Target, a DUF952 domain-containing protein from an Anaerolineae bacterium: MLYHLISRSQFDGQPADEPYFAASLADEGFIHLSATPQQVAWVAANLYPDVLDLAVLVIDESLLTAPVRYDETPDGVFPHLYGTLDRDAIVAIEPVWAIVAHGGC

Starting binder, a nanobody: QVQLQESGGGSVQPGGSLTLSCAASGYTKSIAIEGWFRQAPGKENEGVAAIFLFTTAITYADSVKGRFTISRDNAKDTVYLRMNSLKPEDTAIYYCASFTAGGTPLDSKLYWGQGTQVTVSS

Backbone model:
Amino acid sequence: MLYHLISRSQFDGQPADEPYFAASLADEGFIHLSATPQQVAWVAANLYPDVLDLAVLVIDESLLTAPVRYDETPDGVFPHLYGTLDRDAIVAIEPVWAIVAHGGC
Amino acid sequence: QVQLQESGGGSVQPGGSLTLSCAASGYTKSIAIEGWFRQAPGKENEGVAAIFLFTTAITYADSVKGRFTISRDNAKDTVYLRMNSLKPEDTAIYYCASFTAGGTPLDSKLYWGQGTQVTVSS
Repeated sequence: MLYHLISRSQFDGQPADEPYFAASLADEGFIHLSATPQQVAWVAANLYPDVLDLAVLVIDESLLTAPVRYDETPDGVFPHLYGTLDRDAIVAIEPVWAIVAHGGC
Repeated sequence: QVQLQESGGGSVQPGGSLTLSCAASGYTKSIAIEGWFRQAPGKENEGVAAIFLFTTAITYADSVKGRFTISRDNAKDTVYLRMNSLKPEDTAIYYCASFTAGGTPLDSKLYWGQGTQVTVSS
């Protein structure tokens, strides 16, 4: 599974019959993903500390049509989705703490 | 040495109330997220409630919304889970957990308490 963090209201405000829009796809050429519950928790704490309705899109990598590349960043190796995120690949929407509950210690 | 010490578990009848507490000590890094997990017999861990310490943002599992309240006493480094309207389905071992966020995900760690049993039965 791969993960993507977004405001729940921001996600719910997008039409369900269109591909999921992520501004980073237009601005950077890819969608930011996380590969582990530990990365999810870190991103939530450091990059989204002010988002009160933060949610996690749970993504089945096998249902993605665009390529995923694991890119080196200053904060570690993160998966980046180089194309649109198919809504069929979004298998759940969970709170951050639900994702952390399944992570390693 | 990081320590999480839960207390307040026990047995109650359906509709009853319990308050769990978790005292935290020994951290050298700032706690970013603190909360509660539970594990019922034959089930996987469930994230019950959490508080983001910098914003005080709070999340709950849907199964406990409206019945459980998480809070924190920062002076005591203690987090609480107030559980009302308890149901047999709430029977589980409840674990306190804390997440310390380092400068990178590799410097981050999730700490767990020993667990406290909550039993809801008639």

The site in question includes a helical stretch of the target from Gln38 to Asn46, the loop from Pro49 to Leu52, and a helical region around Trp97 and Val100. Numbering is sequential along each chain, with no antibody scheme applied. All structures and binding effects here come from prediction, not from laboratory tests.

Step 1 makes p.Phe99Trp and p.Leu110Val in CDR3. The starting nanobody has no reliable placement on the target, so neither old residue has known partners. The pair is predicted to impair binding. The placement stays uncertain, leaving no contacts to explain why.

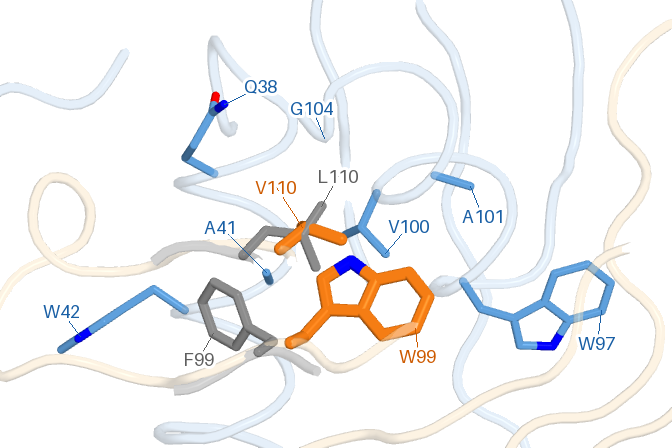
Mutations p.Phe99Trp and p.Leu110Val with target residues including Trp42, Trp97 and Val100, showing old side chains in gray, new ones in orange and the target's in blue. These views use one predicted model apiece and draw its polar contacts as dashes; some don't hold up in repeat predictions, and the text doesn't count them.

Step 2 returns to the start with p.Phe52Trp in CDR2 and p.Gly102Asp in CDR3, again without known partners. This version underperforms in silico. It also fails to settle on the target, and the larger ring cannot be judged apart from the added charge.

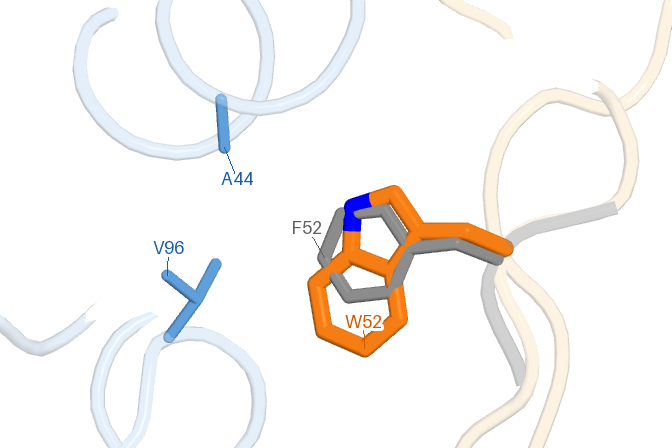
Mutation p.Phe52Trp with target Ala44 and Val96.

Step 3 tries p.Ile33Val in CDR1 and p.Ser108Asn in CDR3, on the same unplaced starting design. The result is less likely to bind, by the model. No dependable pose emerges to suggest a cause.

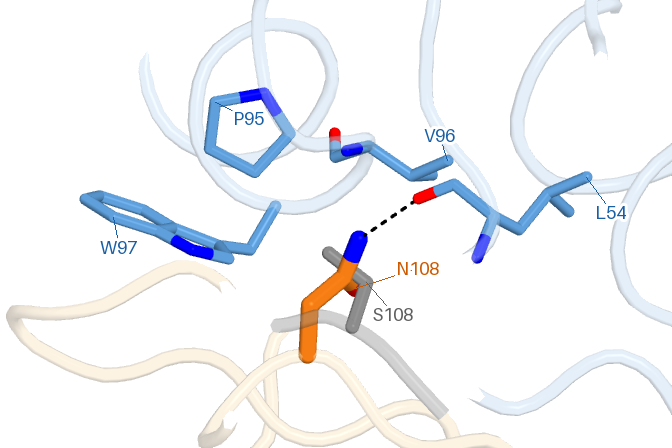
Mutation p.Ser108Asn with target Pro95, Val96 and Trp97, the old binder laid onto the new pose.

Step 4 removes a methyl group from CDR1 with p.Ala32Gly, where the alanine has no established contacts. This is computed to be favorable and becomes the best design so far. The nanobody now has a defined pose, although its Gly32 makes no consistent contact. The effect is probably indirect, perhaps through extra backbone freedom that lets neighboring residues settle.

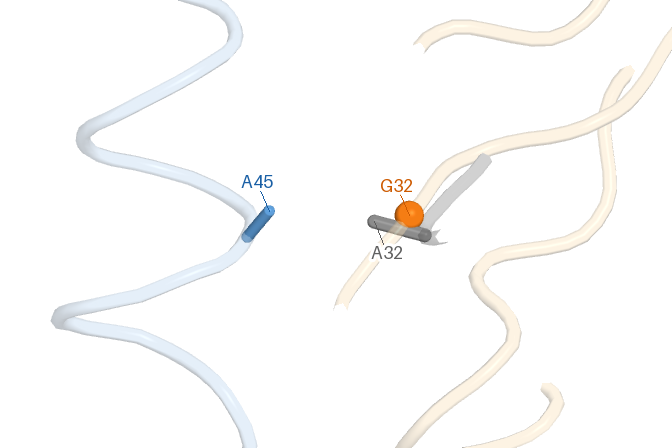
Mutation p.Ala32Gly with target Ala45.

Step 5 combines p.Ala97Leu and p.Gly102Leu in CDR3. Binder Ala97 rests against target Trp97, and the backbone of binder Gly102 hydrogen-bonds to target Trp42. The change is predicted to diminish binding sharply and is dropped. The pose becomes unreliable. Leucine may be too large for the space beside the target's Trp97 ring, though either mutation could be responsible.

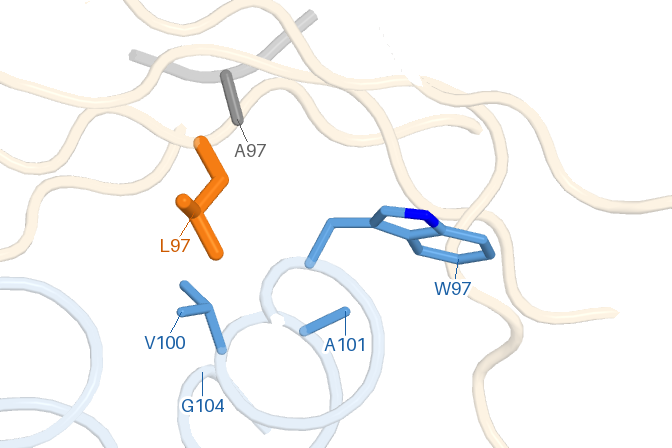
Mutation p.Ala97Leu with target Trp97, Val100, Ala101 and Gly104.

Step 6 pairs p.Ala57Val in CDR2 with p.Leu106Glu in CDR3. Binder Ala57 touches target Leu52, while binder Leu106 has no regular partner. The pair is predicted to improve binding, and both mutations are kept. The valine reaches target Asp50 as well as Leu52, and the glutamate grazes target Gln38. Binder Phe52 gains target Pro49, while binder Ile33 loses target Ala41. Fuller packing along the target loop is a plausible reason, but the glutamate may contribute too.

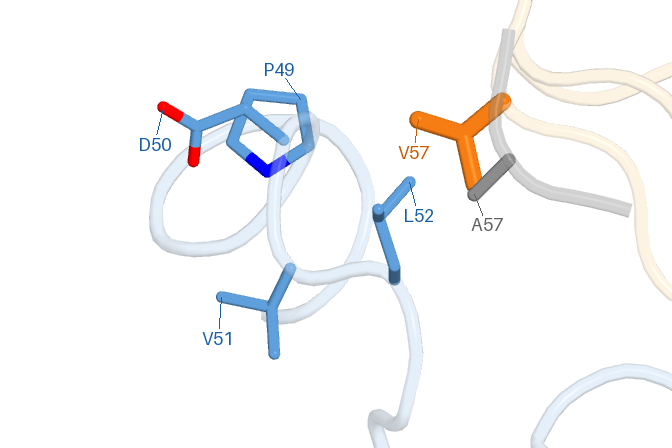
Mutation p.Ala57Val with target Pro49, Asp50, Val51 and Leu52.

Step 7 makes p.Ala97Gly and p.Ser108Thr in CDR3. The alanine lies against target Trp97, and the serine's backbone hydrogen-bonds to target Gln38. The design underperforms badly in silico and is discarded. It no longer docks reliably. Together with step 5, this suggests that alanine is a close fit, with leucine too big and glycine offering no side chain to pack, although both tests include a second mutation.

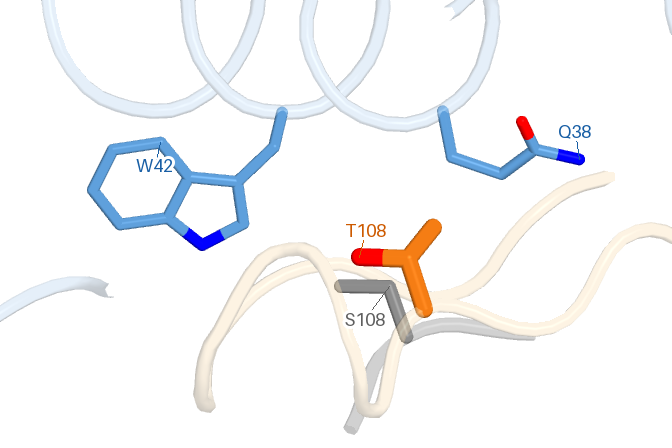
Mutation p.Ser108Thr with target Gln38 and Trp42.

Step 8 introduces p.Ala101Pro and p.Gly102Tyr in CDR3. Binder Ala101 brushes target Trp42, Ala45 and Asn46, and binder Gly102 has its backbone hydrogen bond to that tryptophan. Predicted binding is essentially unchanged, so the best design so far stands. The proline sits against target Ala45, the tyrosine keeps the backbone bond, and binder Gly103 also bonds to target Trp42. A main-chain bond can survive a side-chain swap, and the tolerated tyrosine argues against bulk at binder position 102 as the problem in step 5.

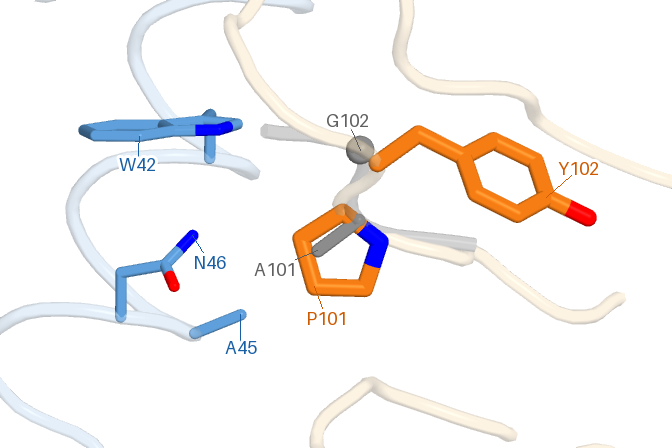
Mutations p.Ala101Pro and p.Gly102Tyr with target Trp42, Ala45 and Asn46.

Step 9 brings p.Phe54Ser in CDR2 and p.Asp107Asn in CDR3, where neither old residue holds a lasting contact. The new design is more likely to bind, by the model, and both mutations carry forward. The serine lightly touches target Ala45 and Pro49, the asparagine stays unengaged, and binder Ile33 regains target Ala41. Shedding an unused ring or a negative charge may help the loops seat, but the two effects are not separated.

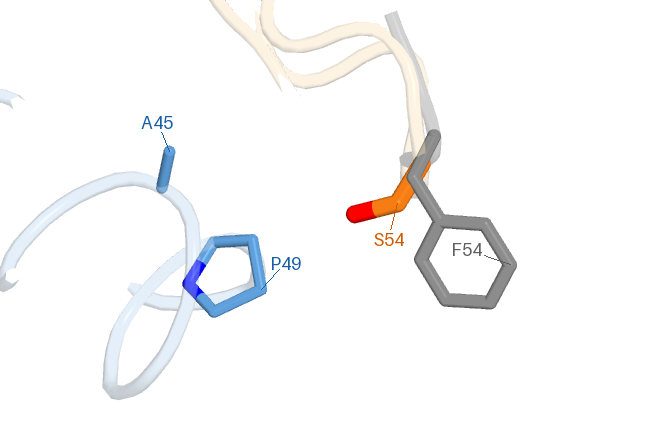
Mutation p.Phe54Ser with target Ala45 and Pro49.

Step 10 makes p.Ala50Val in CDR2 and p.Pro105Ser in CDR3. Binder Ala50 leans on target Trp97. Binder Pro105 nestles against target Gln39, Trp42 and Phe78, with a backbone hydrogen bond to Gln38. The pair is computed to be strongly unfavorable and is rejected. The model can no longer place the nanobody with confidence. Valine may crowd target Trp97, while serine gives up a rigid, nonpolar ring well suited to aromatic neighbors.

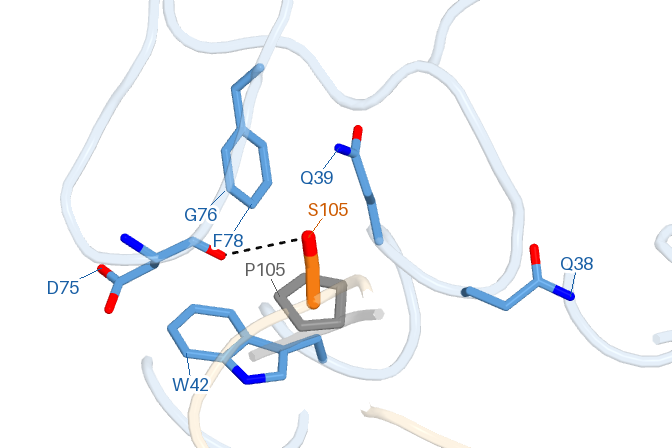
Mutation p.Pro105Ser with target Gln38, Gln39, Trp42 and Phe78.

Step 11 tests p.Thr55Lys in CDR2 and p.Leu110Phe in CDR3. The threonine contacts target Pro49 and Asp50 and hydrogen-bonds to the Pro49 backbone, while the leucine meets target Val100. The mutations are predicted to impair binding severely and are not kept. The lysine retains the packing but loses the hydrogen bond, and the phenylalanine adds target Gln38 and Gly104. Binder Glu44 bonds to target His102, and binder Phe52 leaves target Ala45 and Pro49 for Val96. The new contacts apparently cannot make up for the disturbed CDR2 fit.

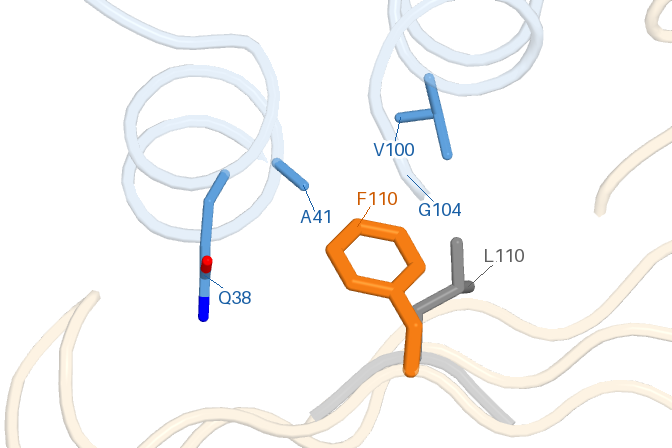
Mutation p.Leu110Phe with target Gln38, Ala41, Val100 and Gly104.

Step 12 combines p.Glu34Ile in CDR1 with p.Ala101Val in CDR3. The glutamate just reaches target Trp97, and the alanine skims target Trp42, Ala45 and Asn46. This design is far less likely to bind, by the model, and is set aside. Its placement is uncertain, and such faint original contacts do not explain the loss. Since proline is tolerated at binder position 101, added size there is not a sufficient explanation.

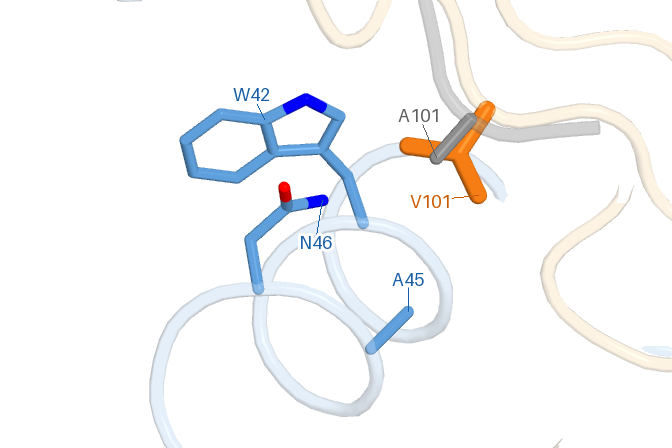
Mutation p.Ala101Val with target Trp42, Ala45 and Asn46.

Step 13 makes p.Phe52Val alone, replacing a CDR2 ring that covers target Ala44, Ala45 and Pro49. It is predicted to diminish binding greatly, so phenylalanine stays. Valine keeps only target Pro49, and binder Ile33 loses target Ala41. Small alanines leave a shallow nonpolar surface that a ring can probably span better than valine. Bigger is not necessarily better, since the tryptophan pair in step 2 also fares worse.

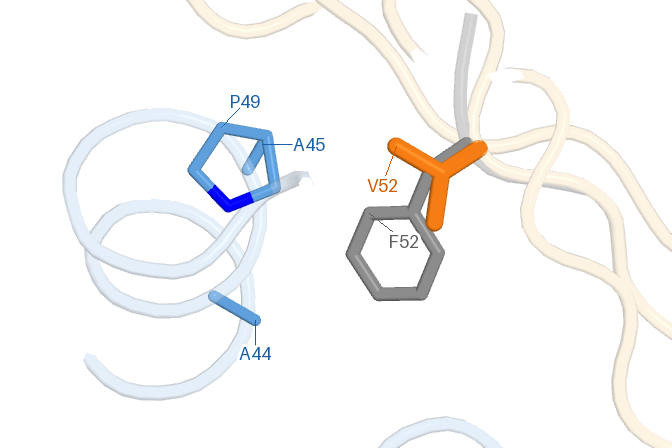
Mutation p.Phe52Val with target Ala44, Ala45 and Pro49.

Step 14 makes p.Thr100Val and p.Gly103Leu in CDR3. The threonine has no persistent partner, and the glycine is at the fringe of target Trp42 and Asp75. The pair is predicted to boost binding and gives the best design so far. Contacts at both positions are much as before, so they do not explain the gain. An effect on the loop's own shape is possible.

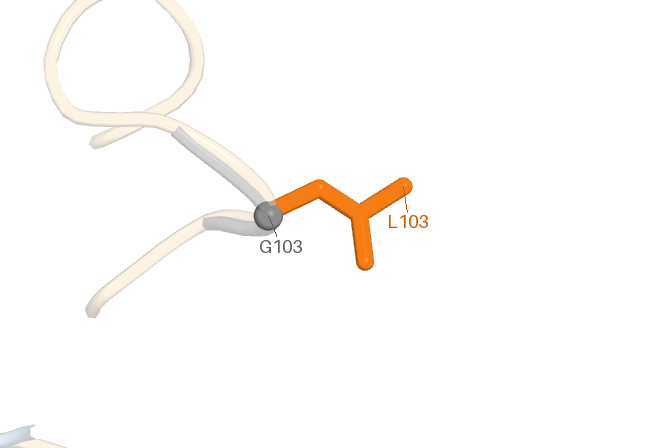
Mutation p.Gly103Leu, with no target residue close enough to be drawn.

Step 15 pairs p.Ile31His in CDR1 with p.Pro105Glu in CDR3. The isoleucine sits on target Ala45, and the proline on target Gln39, Trp42 and Phe78. The outcome is computed to be very unfavorable, and both are dropped. The histidine loses steady contact. The glutamate keeps the proline's partners and adds backbone hydrogen bonds with target Gln38 and Asp75. Binder Thr104 also bonds to target Trp42, and binder Trp112 meets target Gly104. These gains may be outweighed by lost CDR1 packing, lost rigidity, or a charge placed near aromatic rings and an aspartate.

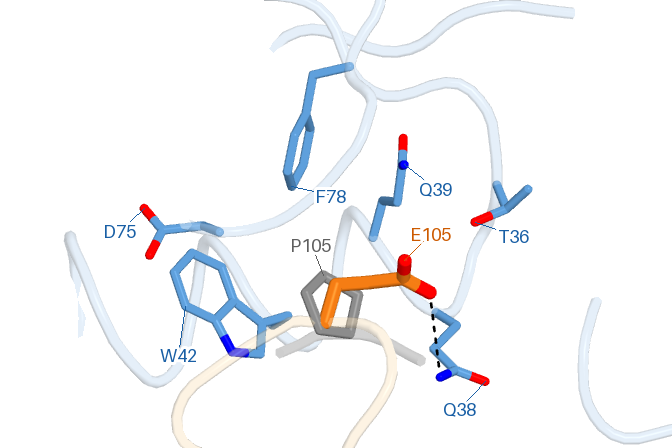
Mutation p.Pro105Glu with target Gln38, Gln39, Trp42, Asp75 and Phe78.

Step 16 tries p.Ile31Lys in CDR1 and p.Ser108Tyr in CDR3. The isoleucine contacts target Ala45, and the serine is in marginal contact with target Trp42. The design underperforms by a wide margin in silico and is not kept. No trustworthy pose remains. As in step 15, a polar replacement may suit the alanine surface poorly, though the bulky tyrosine could also interfere.

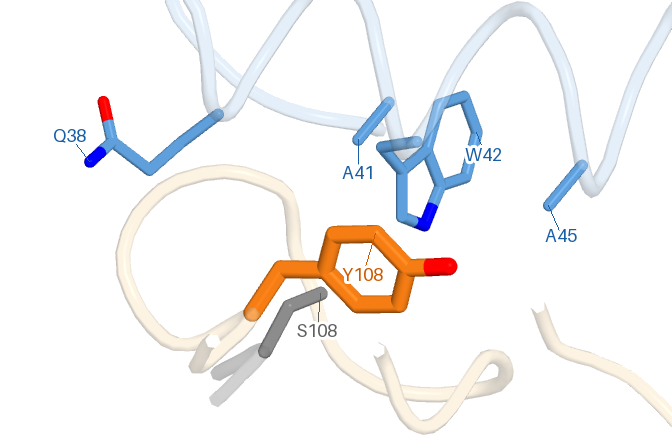
Mutation p.Ser108Tyr with target Gln38, Ala41, Trp42 and Ala45.

The overall best design comes from step 14 and carries p.Ala32Gly, p.Phe54Ser, p.Ala57Val, p.Thr100Val, p.Gly103Leu, p.Leu106Glu and p.Asp107Asn. It has a confidently modelled interface and is predicted to bind far better than the start.

Final sequence: QVQLQESGGGSVQPGGSLTLSCAASGYTKSIGIEGWFRQAPGKENEGVAAIFLSTTVITYADSVKGRFTISRDNAKDTVYLRMNSLKPEDTAIYYCASFVAGLTPENSKLYWGQGTQVTVSS

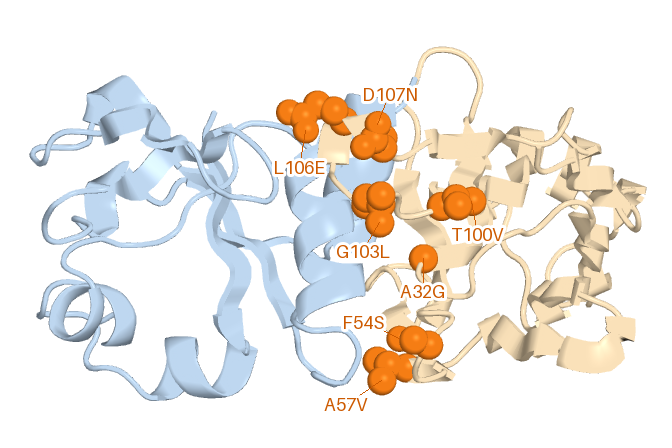
The final complex, with the target in pale blue, the binder in pale orange and side chains that differ from the start as orange spheres.

For this target, the predictions favor closely fitted nonpolar side chains. Target Trp97 lies against binder Ala50 and Ala97, which seem best left small, and against Ile33 and framework Phe37. It also hydrogen-bonds to the backbone of binder Trp36 and Ala49. The target helix bearing Ala41, Trp42 and Ala45 takes hydrophobic cover from binder Ile31, Ile33, Phe52 and Phe99, with the clearest evidence for the ring at position 52.

Binder Pro105 suits the patch at target Trp42 and Phe78, while binder Gly102 contributes through its backbone. Along the target loop from Pro49 to Leu52, the model favors binder Thr55 for its hydrogen bond and Val57 for packing. Binder Leu110, Asn45 and Trp112 cover the target's C-terminal end.

The predictions argue against shrinking binder Phe52. More tentatively, since the mutations come in pairs, they disfavor resizing binder Ala50 or Ala97, putting polar or charged residues at 31 or 105, and replacing Thr55, Ser108 or Leu110. The computed gains come from positions with little or peripheral contact, leaving the core side chains intact.